# Substitutions in a minibinder against a P53 and DNA damage-regulated protein

This site poses a problem of mixed chemistry: a binder must pair with a β-strand and cover aromatic and aliphatic side chains while accommodating nearby charges of both signs. The target is the P53 and DNA damage-regulated protein of Anaeramoeba flamelloides, possibly a single domain of it. All structures and binding changes here are computed, not measured.

Target sequence: MDPKVKNYLCNIEQLAEEVLTEKQQIIDFDKKRQSNHESLAKLTKKKKLLENNRKIWLCLGDFFMKVESKKAVELIKTDQKQFDSEIKNLNTSIKKKSQEIFKLQGKANLVAGFNLKPIDQNITRPLKLDK

Starting binder, 81 residues: SRRRPRLIVRLAEDGLPPDSPEARRNRRRFRRIRDILLILFDEAFPDVEEAVEIGIGPNVPSPRRVIRKIMRALREALRNR

Computed backbone of the complex, before any changes:
């Protein structure tokens, strides 16, 4: 195998693995974003809790923080912005890596084609005579 | 304020028998996280007098990442105090 083609295929495999990993990360971040959306909706419906600004236990994934309810709303909104940004960055990264995979596939196909010469060029020359 | 703890860090219940190996491991990991948070909190928020309470889950997969997340949340929660 042409060493250039081998390198293109190796790079394609690495990029494909990265794309699959990044797609899973988007799913994981989206699950957290949906959980936060539900928490925010519950908090904003409790008007008396917000008006009194009493301290509540806010779940932030792997840890909890006891904060005033208005601050809890702010913290959840900040968390949502971070998840939106992470998902956006991952989608951009996936798009770039997918474009690079396409380019490498084209380069591999082109080099493989240049290495395949018609075998019948000189073989078709006639040697048969009267015979 | 004088010697009152300004950061209270608690370990959330894990439902495990208290002498189990998993429960002991969870408590060791928790104590390490708590000790680091106490140091970082004192350095980052020397002027905060109000007690702040944090609860940490028993199955923290990455102590370094959790500590970073907690410190970020503390900075946001304590902004303009």

In the starting model, the binder's second strand pairs with target F64 and K66, while its second helix lies across target F63, M65 and L75.

## 1. Position 69

The first entry is K to R at position 69, and its predicted effect on binding is neutral. The lysine, in the binder's second helix, sits near the like charge of target K32. Arginine forms a salt bridge with target D79, hydrogen-bonds to the backbone of target L60 and rests against target F63. These added contacts bring no clear gain, and the starting design stays.

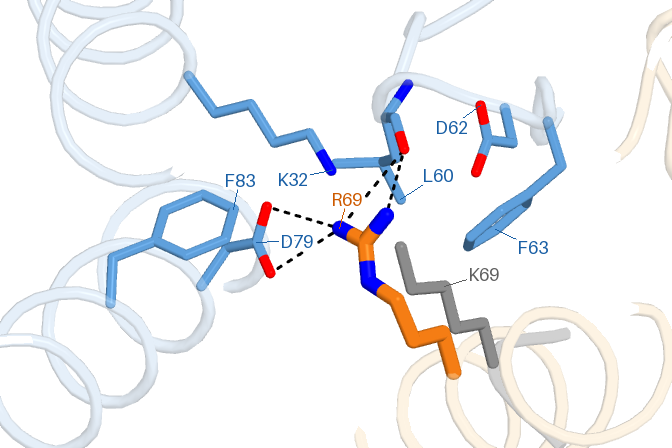
K to R at position 69, with the old side chain gray, the new one orange, and target residues including K32, L60, F63 and D79 blue. Each close-up shows one of several predicted models, with close polar atoms joined by dashes; the discussion ignores those that don't recur across predictions.

## 2. Position 76

Introduced into the binder, E to V at position 76 improves the predicted affinity. The helical glutamate lies against target L75, uncomfortably close to acidic target E74. Valine packs against both and keeps the backbone hydrogen bond to target K71, which binder R79 now also engages. Relief of charge repulsion probably helps. This becomes the best design so far.

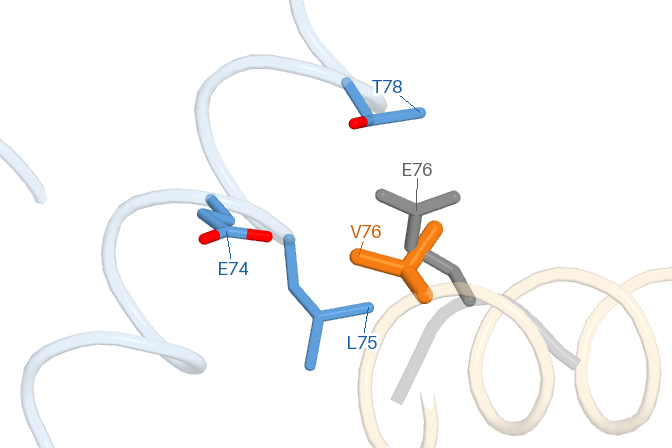
E to V at position 76, beside target E74, L75 and T78.

## 3. Position 70

In predicted binding, I to F at position 70 makes the binder far inferior to the best design so far. Isoleucine sits on target F63. Phenylalanine reaches target M65 as well, but binder A73 loses its contact with that methionine. The ring may be too bulky to let the helix settle against the strand. Isoleucine stays.

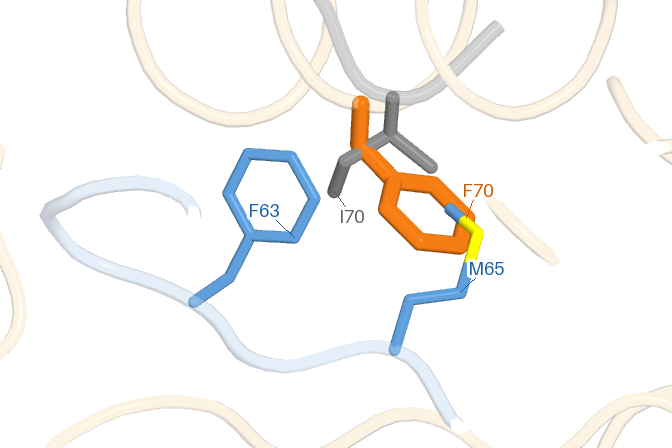
I to F at position 70, with target F63 and M65.

## 4. Positions 70 and 76

With I to V at position 70 and V to Q at position 76, modeled binding worsens. The smaller residue at 70 still touches target F63. Glutamine keeps contact with target L75 but gives up the packing on target E74 and the backbone bond to target K71. The larger contact changes are at 76, though neither substitution is isolated. Both are dropped.

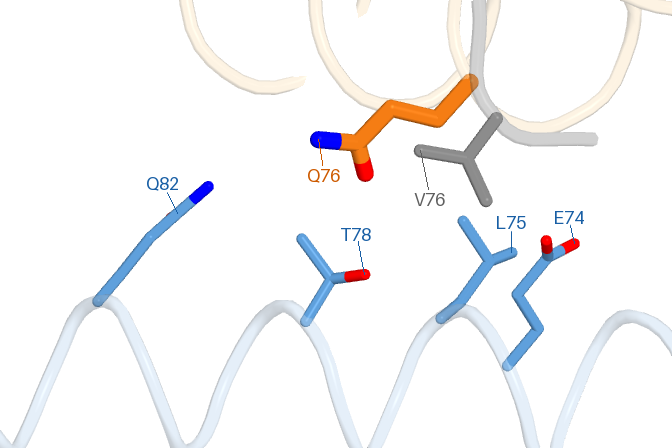
V to Q at position 76, near target E74, L75, T78 and Q82.

## 5. Positions 50 and 55

Computed against the best design so far, E to I at position 50 with G to N at position 55 is flat for binding. Loop residue 50 loses both a salt bridge to target K55 and an unfavorable approach to target E68, which may offset each other. On the binder's strand, asparagine preserves the backbone pairing with target F64 and adds contact with target W57. Neither is kept.

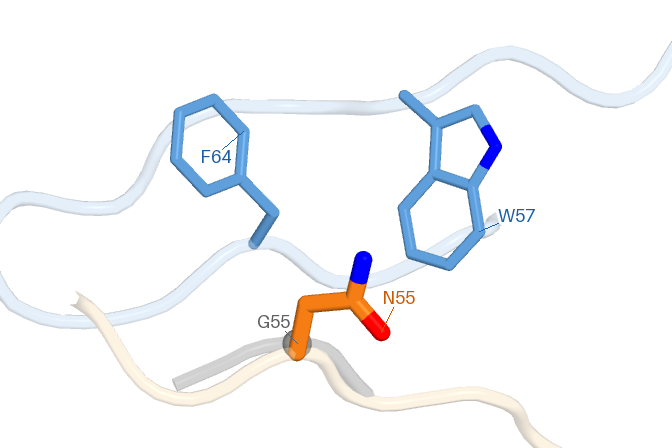
G to N at position 55, beside target W57 and F64.

## 6. Position 77

Modeled here is A to Y at position 77, which appears to leave binding essentially unaffected. Alanine, late in the second helix, only grazes the target. Tyrosine spreads over target M65, V67, E68 and K71 and hydrogen-bonds to E68. However, binder A73 loses target M65, and binder V76 loses its contacts with target K71 and E74. Gains and losses seem to balance, and alanine stays.

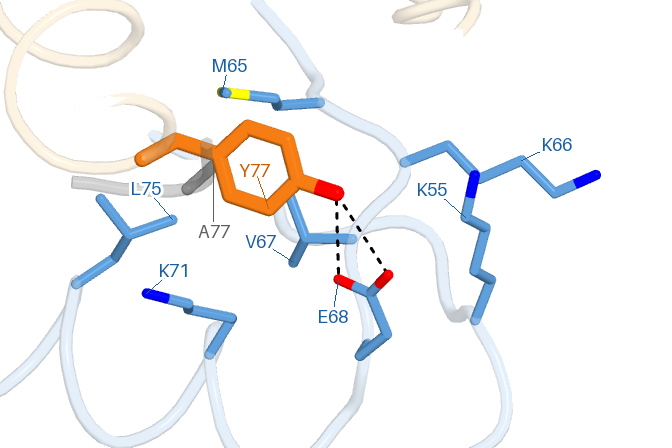
A to Y at position 77, among target M65, V67, E68, K71 and L75.

## 7. Positions 50 and 77

The next entry pairs E to Q at position 50 with A to G at position 77, and the predicted effect is unfavorable. Glutamine forfeits the salt bridge to target K55 and finds no lasting partner. Glycine offers almost no surface, and binder A73 and R81 lose target M65 and E68, respectively. Glycine may loosen the helix end, but the two effects cannot be separated. The pair is discarded.

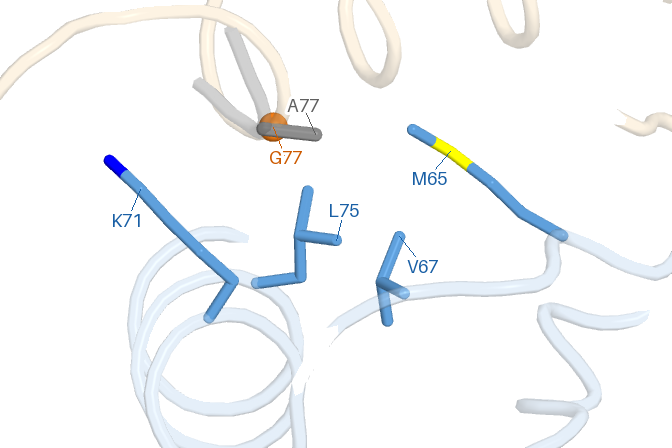
A to G at position 77, facing target M65, V67, K71 and L75.

## 8. Positions 50 and 57

Introduced together, E to V at position 50 and G to S at position 57 roughly conserve the predicted affinity. Valine abandons target K55 and makes no stable contact. In the loop after the binder's strand, serine retains glycine's backbone bond to target D62 and adds packing and another hydrogen bond there. The salt bridge at 50 looks dispensable in this combination. Neither is carried forward.

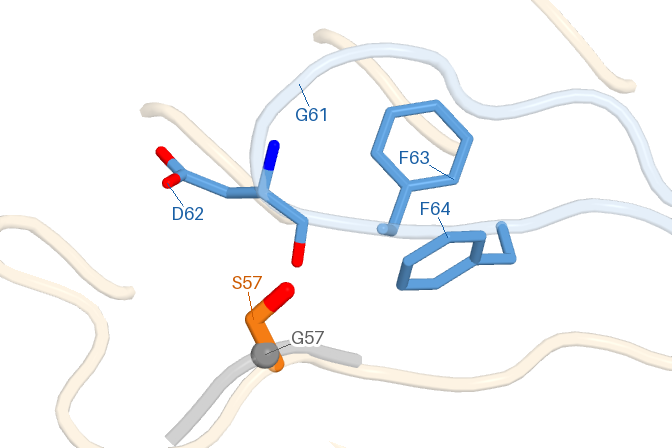
G to S at position 57, near target D62, F63 and F64.

## 9. Positions 69 and 77

Combining K to R at position 69 with A to Y at position 77 makes the binder superior in predicted binding to the best design so far. Where lysine only brushes target F63, arginine packs against it and engages target D79 and the L60 backbone, despite nearby target K32. Tyrosine covers target M65, V67, E68, K71 and L75, hydrogen-bonding to E68. Binder V66 gains target F63, while binder L74 loses target M65 and the backbone bonds to target K71 disappear.

Each substitution was neutral alone, arginine on the starting design. Together they may secure the helix at two separated points. Both join V76 in the best design so far.

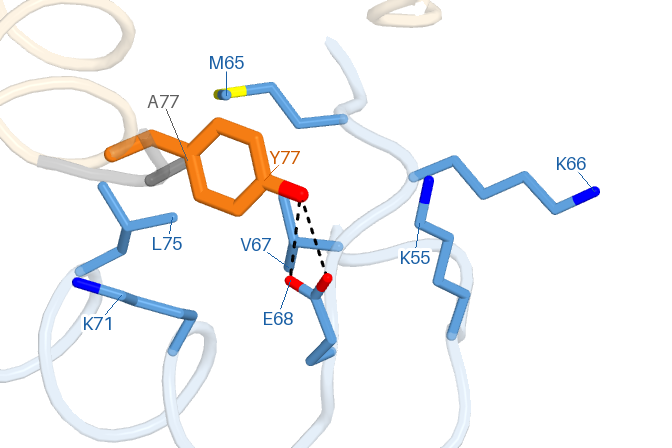
A to Y at position 77 in the paired design, with target M65, V67, E68, K71 and L75.

## 10. Positions 10 and 53

With R to Q at position 10 and E to H at position 53, predicted binding holds. Position 10, on the binder's first strand, only skims target W57 either way. Histidine at 53 loses the salt bridge to target K66 but preserves the backbone pairing with it and the packing on target W57 and K66. Those contacts seem to matter more than the charge. Neither substitution is kept.

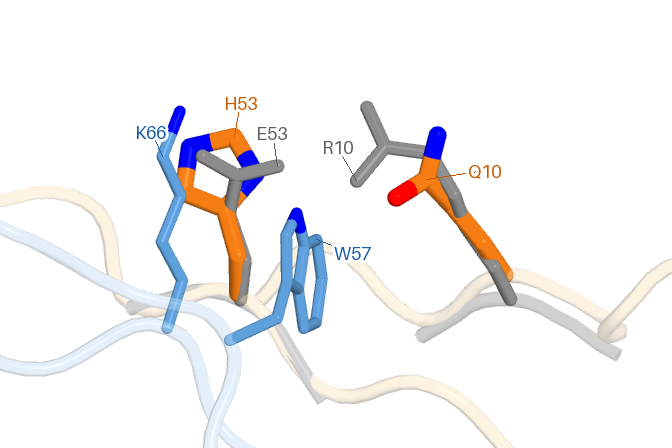
E to H at position 53 and R to Q at position 10, with target W57 and K66.

## 11. Position 60

Computed against the best design so far, V to A at position 60 leaves binding about level. Both loop residues make only glancing contact with target D62, although binder P61 now packs against it. This side chain appears to contribute little. Valine stays.

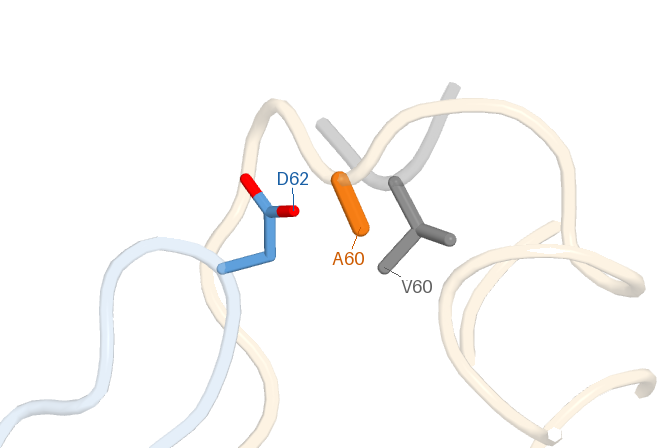
V to A at position 60, near target D62.

## 12. Positions 53 and 55

Modeled next are E to D at position 53 and G to L at position 55, which together appear to impair binding severely. The binder shifts, losing these positions' backbone bonds to target K66 and F64. Aspartate and leucine end up loosely beside target K42 and S35, respectively. Aspartate is short and a poor strand former, while leucine adds bulk, so either could disturb the pairing. Both are dropped.

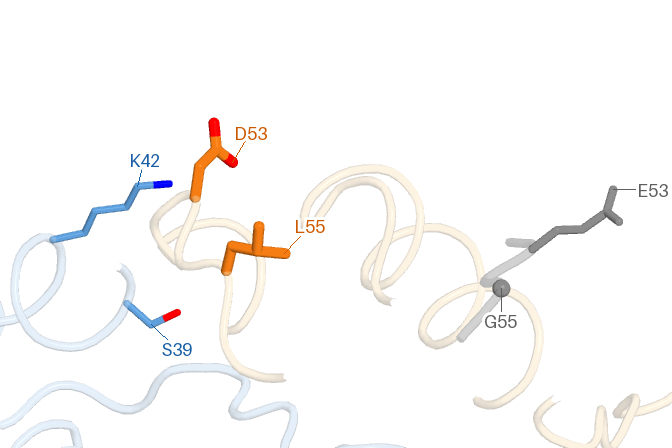
E to D at position 53 and G to L at position 55, with the old binder laid onto the new pose near target S39 and K42.

## 13. Positions 74 and 77

This entry is L to Y at position 74 with Y to L at position 77, and its predicted effect is unfavorable. Tyrosine at 74 turns a faint contact with target M65 into firm packing. Leucine at 77 keeps target M65, V67, K71 and L75 but loses target E68, hydrogen bond included. That loss is a plausible cause, though added bulk at 74 could also hurt. Neither is retained.

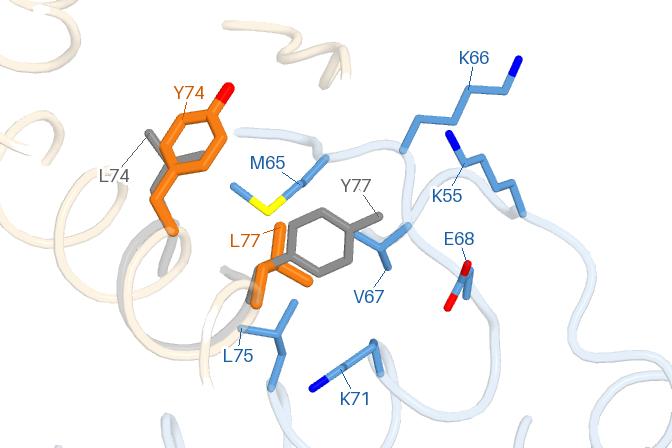
Y to L at position 77 and L to Y at position 74, around target M65, V67, E68, K71 and L75.

## 14. Position 54

Introduced alone, I to V at position 54 compromises the predicted affinity. Isoleucine projects from the binder's strand onto target M65. Valine, one carbon shorter, makes only weak contact with it and with target W57, F63 and F64. Since both residues suit a strand, the likely cost is lost hydrophobic reach. Isoleucine stays.

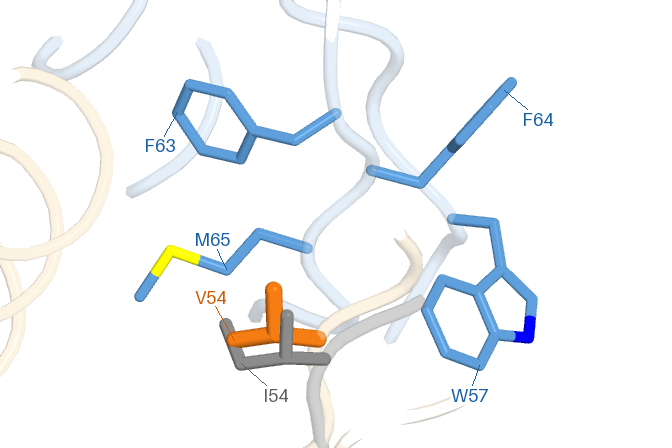
I to V at position 54, with target W57, F63, F64 and M65.

## 15. Positions 57 and 70

With G to A at position 57 and I to V at position 70, the binder is predicted to be on par with the best design so far. Alanine keeps the backbone bond to target D62 and adds packing there, while valine still meets target F63. This apparent tolerance for valine points toward glutamine 76 as the liability in design 4, although the backgrounds differ. Neither substitution is kept.

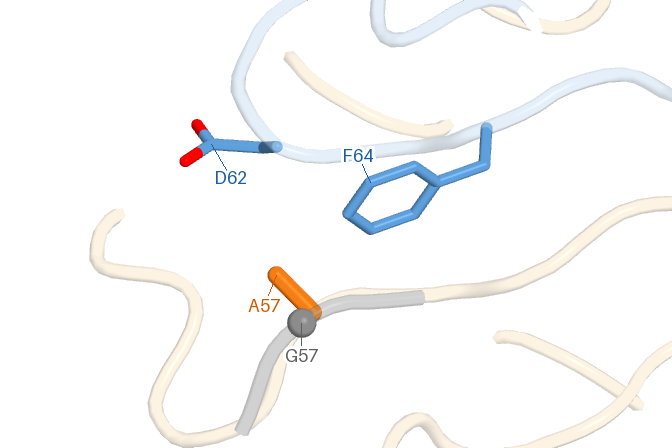
G to A at position 57, beside target D62 and F64.

## 16. Positions 77 and 81

With Y to F at position 77 and R to K at position 81, modeled binding worsens. Lysine preserves the binder's terminal salt bridge to target E68. Phenylalanine still covers target M65, V67 and K71, but loses target L75 and E68 and has no hydroxyl to offer. As in design 13, the hydrogen bond to E68 goes and the prediction declines, though again a second substitution is present. Both are discarded.

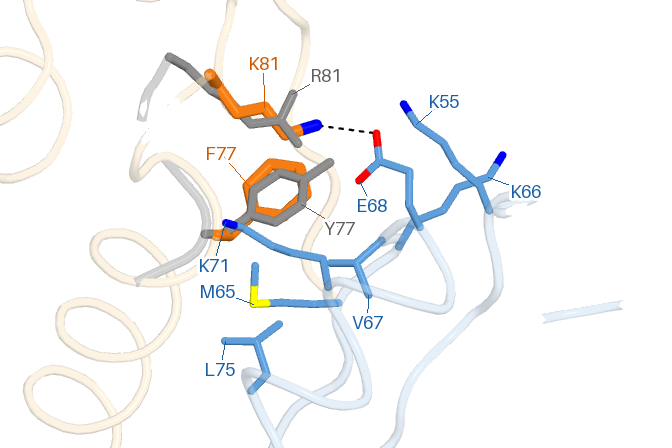
Y to F at position 77 and R to K at position 81, with target M65, V67, E68, K71 and L75.

## 17. Position 55

Computed against the best design so far, G to L at position 55 is negative for binding. Leucine keeps the backbone bond to target F64 and packs against target W57 and F64. However, binder I54 trades target M65 for F63, and binder V66 loses F63, while binder L74 picks up M65. Asparagine was tolerated here in design 5, so leucine's larger nonpolar side chain may be what upsets the packing. Glycine stays.

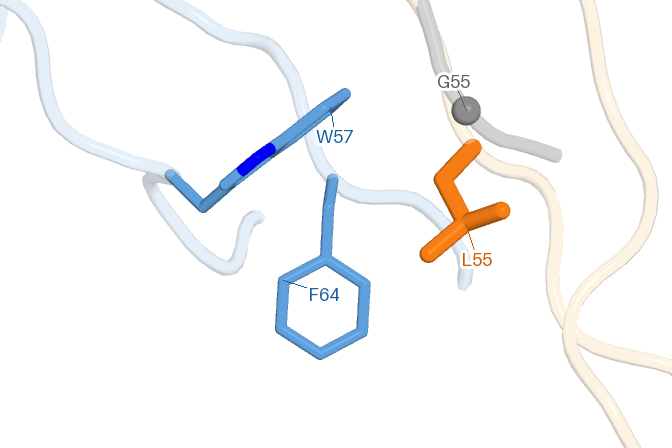
G to L at position 55, against target W57 and F64.

## 18. Positions 53 and 56

The model now has E to Q at position 53 and I to F at position 56, which appear to impair binding greatly, though no reliable bound arrangement emerges. Previously, glutamate engaged target W57 and K66, and isoleucine lightly touched target D62 and F63. With the new placement uncertain, contacts cannot explain the result. Since histidine was tolerated at 53, lost charge alone seems an unlikely cause. Neither is kept.

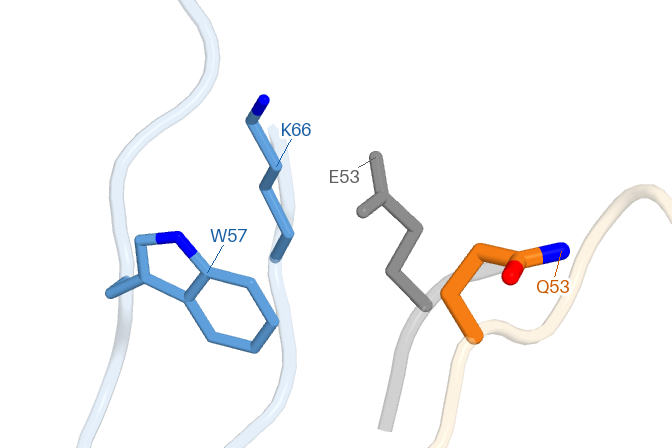
E to Q at position 53, with the variant laid onto the earlier design's pose beside target W57 and K66.

## What the target wants from a binder

The best overall is design 9, carrying K to R at position 69, E to V at position 76 and A to Y at position 77. Its predicted binding is far better than that of the start, and its interface is modeled with confidence.

Final binder: SRRRPRLIVRLAEDGLPPDSPEARRNRRRFRRIRDILLILFDEAFPDVEEAVEIGIGPNVPSPRRVIRRIMRALRVYLRNR

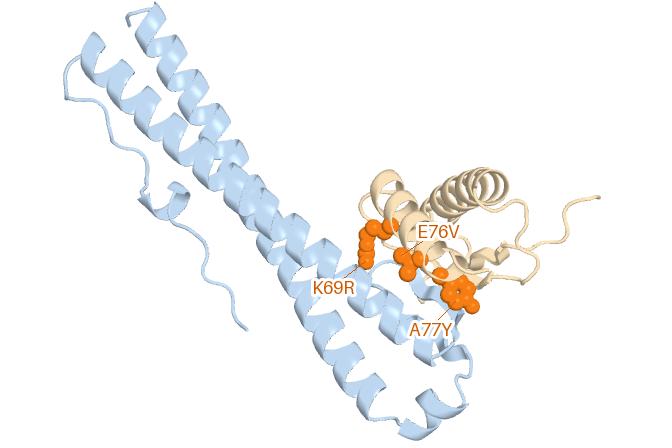
The whole final complex, with the target pale blue, the binder pale orange and the side chains that differ from the start as orange spheres.

The predictions favor a binder whose backbone at positions 53, 55 and 57 pairs with target K66, F64 and D62. They favor glutamate or possibly histidine at 53, isoleucine at 54 to reach target M65, glycine or possibly asparagine at 55, and a small residue at 57.

Along the helix, they favor a modest aliphatic residue at 70 against target F63, and valine at 76 beside target E74 and L75. Arginine at 69, bridging to target D79, and tyrosine at 77, covering target M65 and V67 while hydrogen-bonding to E68, are favored as a pair. Binder positions 10, 50 and 60 appear more permissive.

The predictions argue against glutamate at 76, phenylalanine at 70, leucine at 55 and shortening residue 54. Less directly, they discourage giving up the tyrosine hydroxyl at 77 or changing residue 53 together with a bulkier strand residue. Extra contacts alone are not enough, especially when they displace packing that already fits.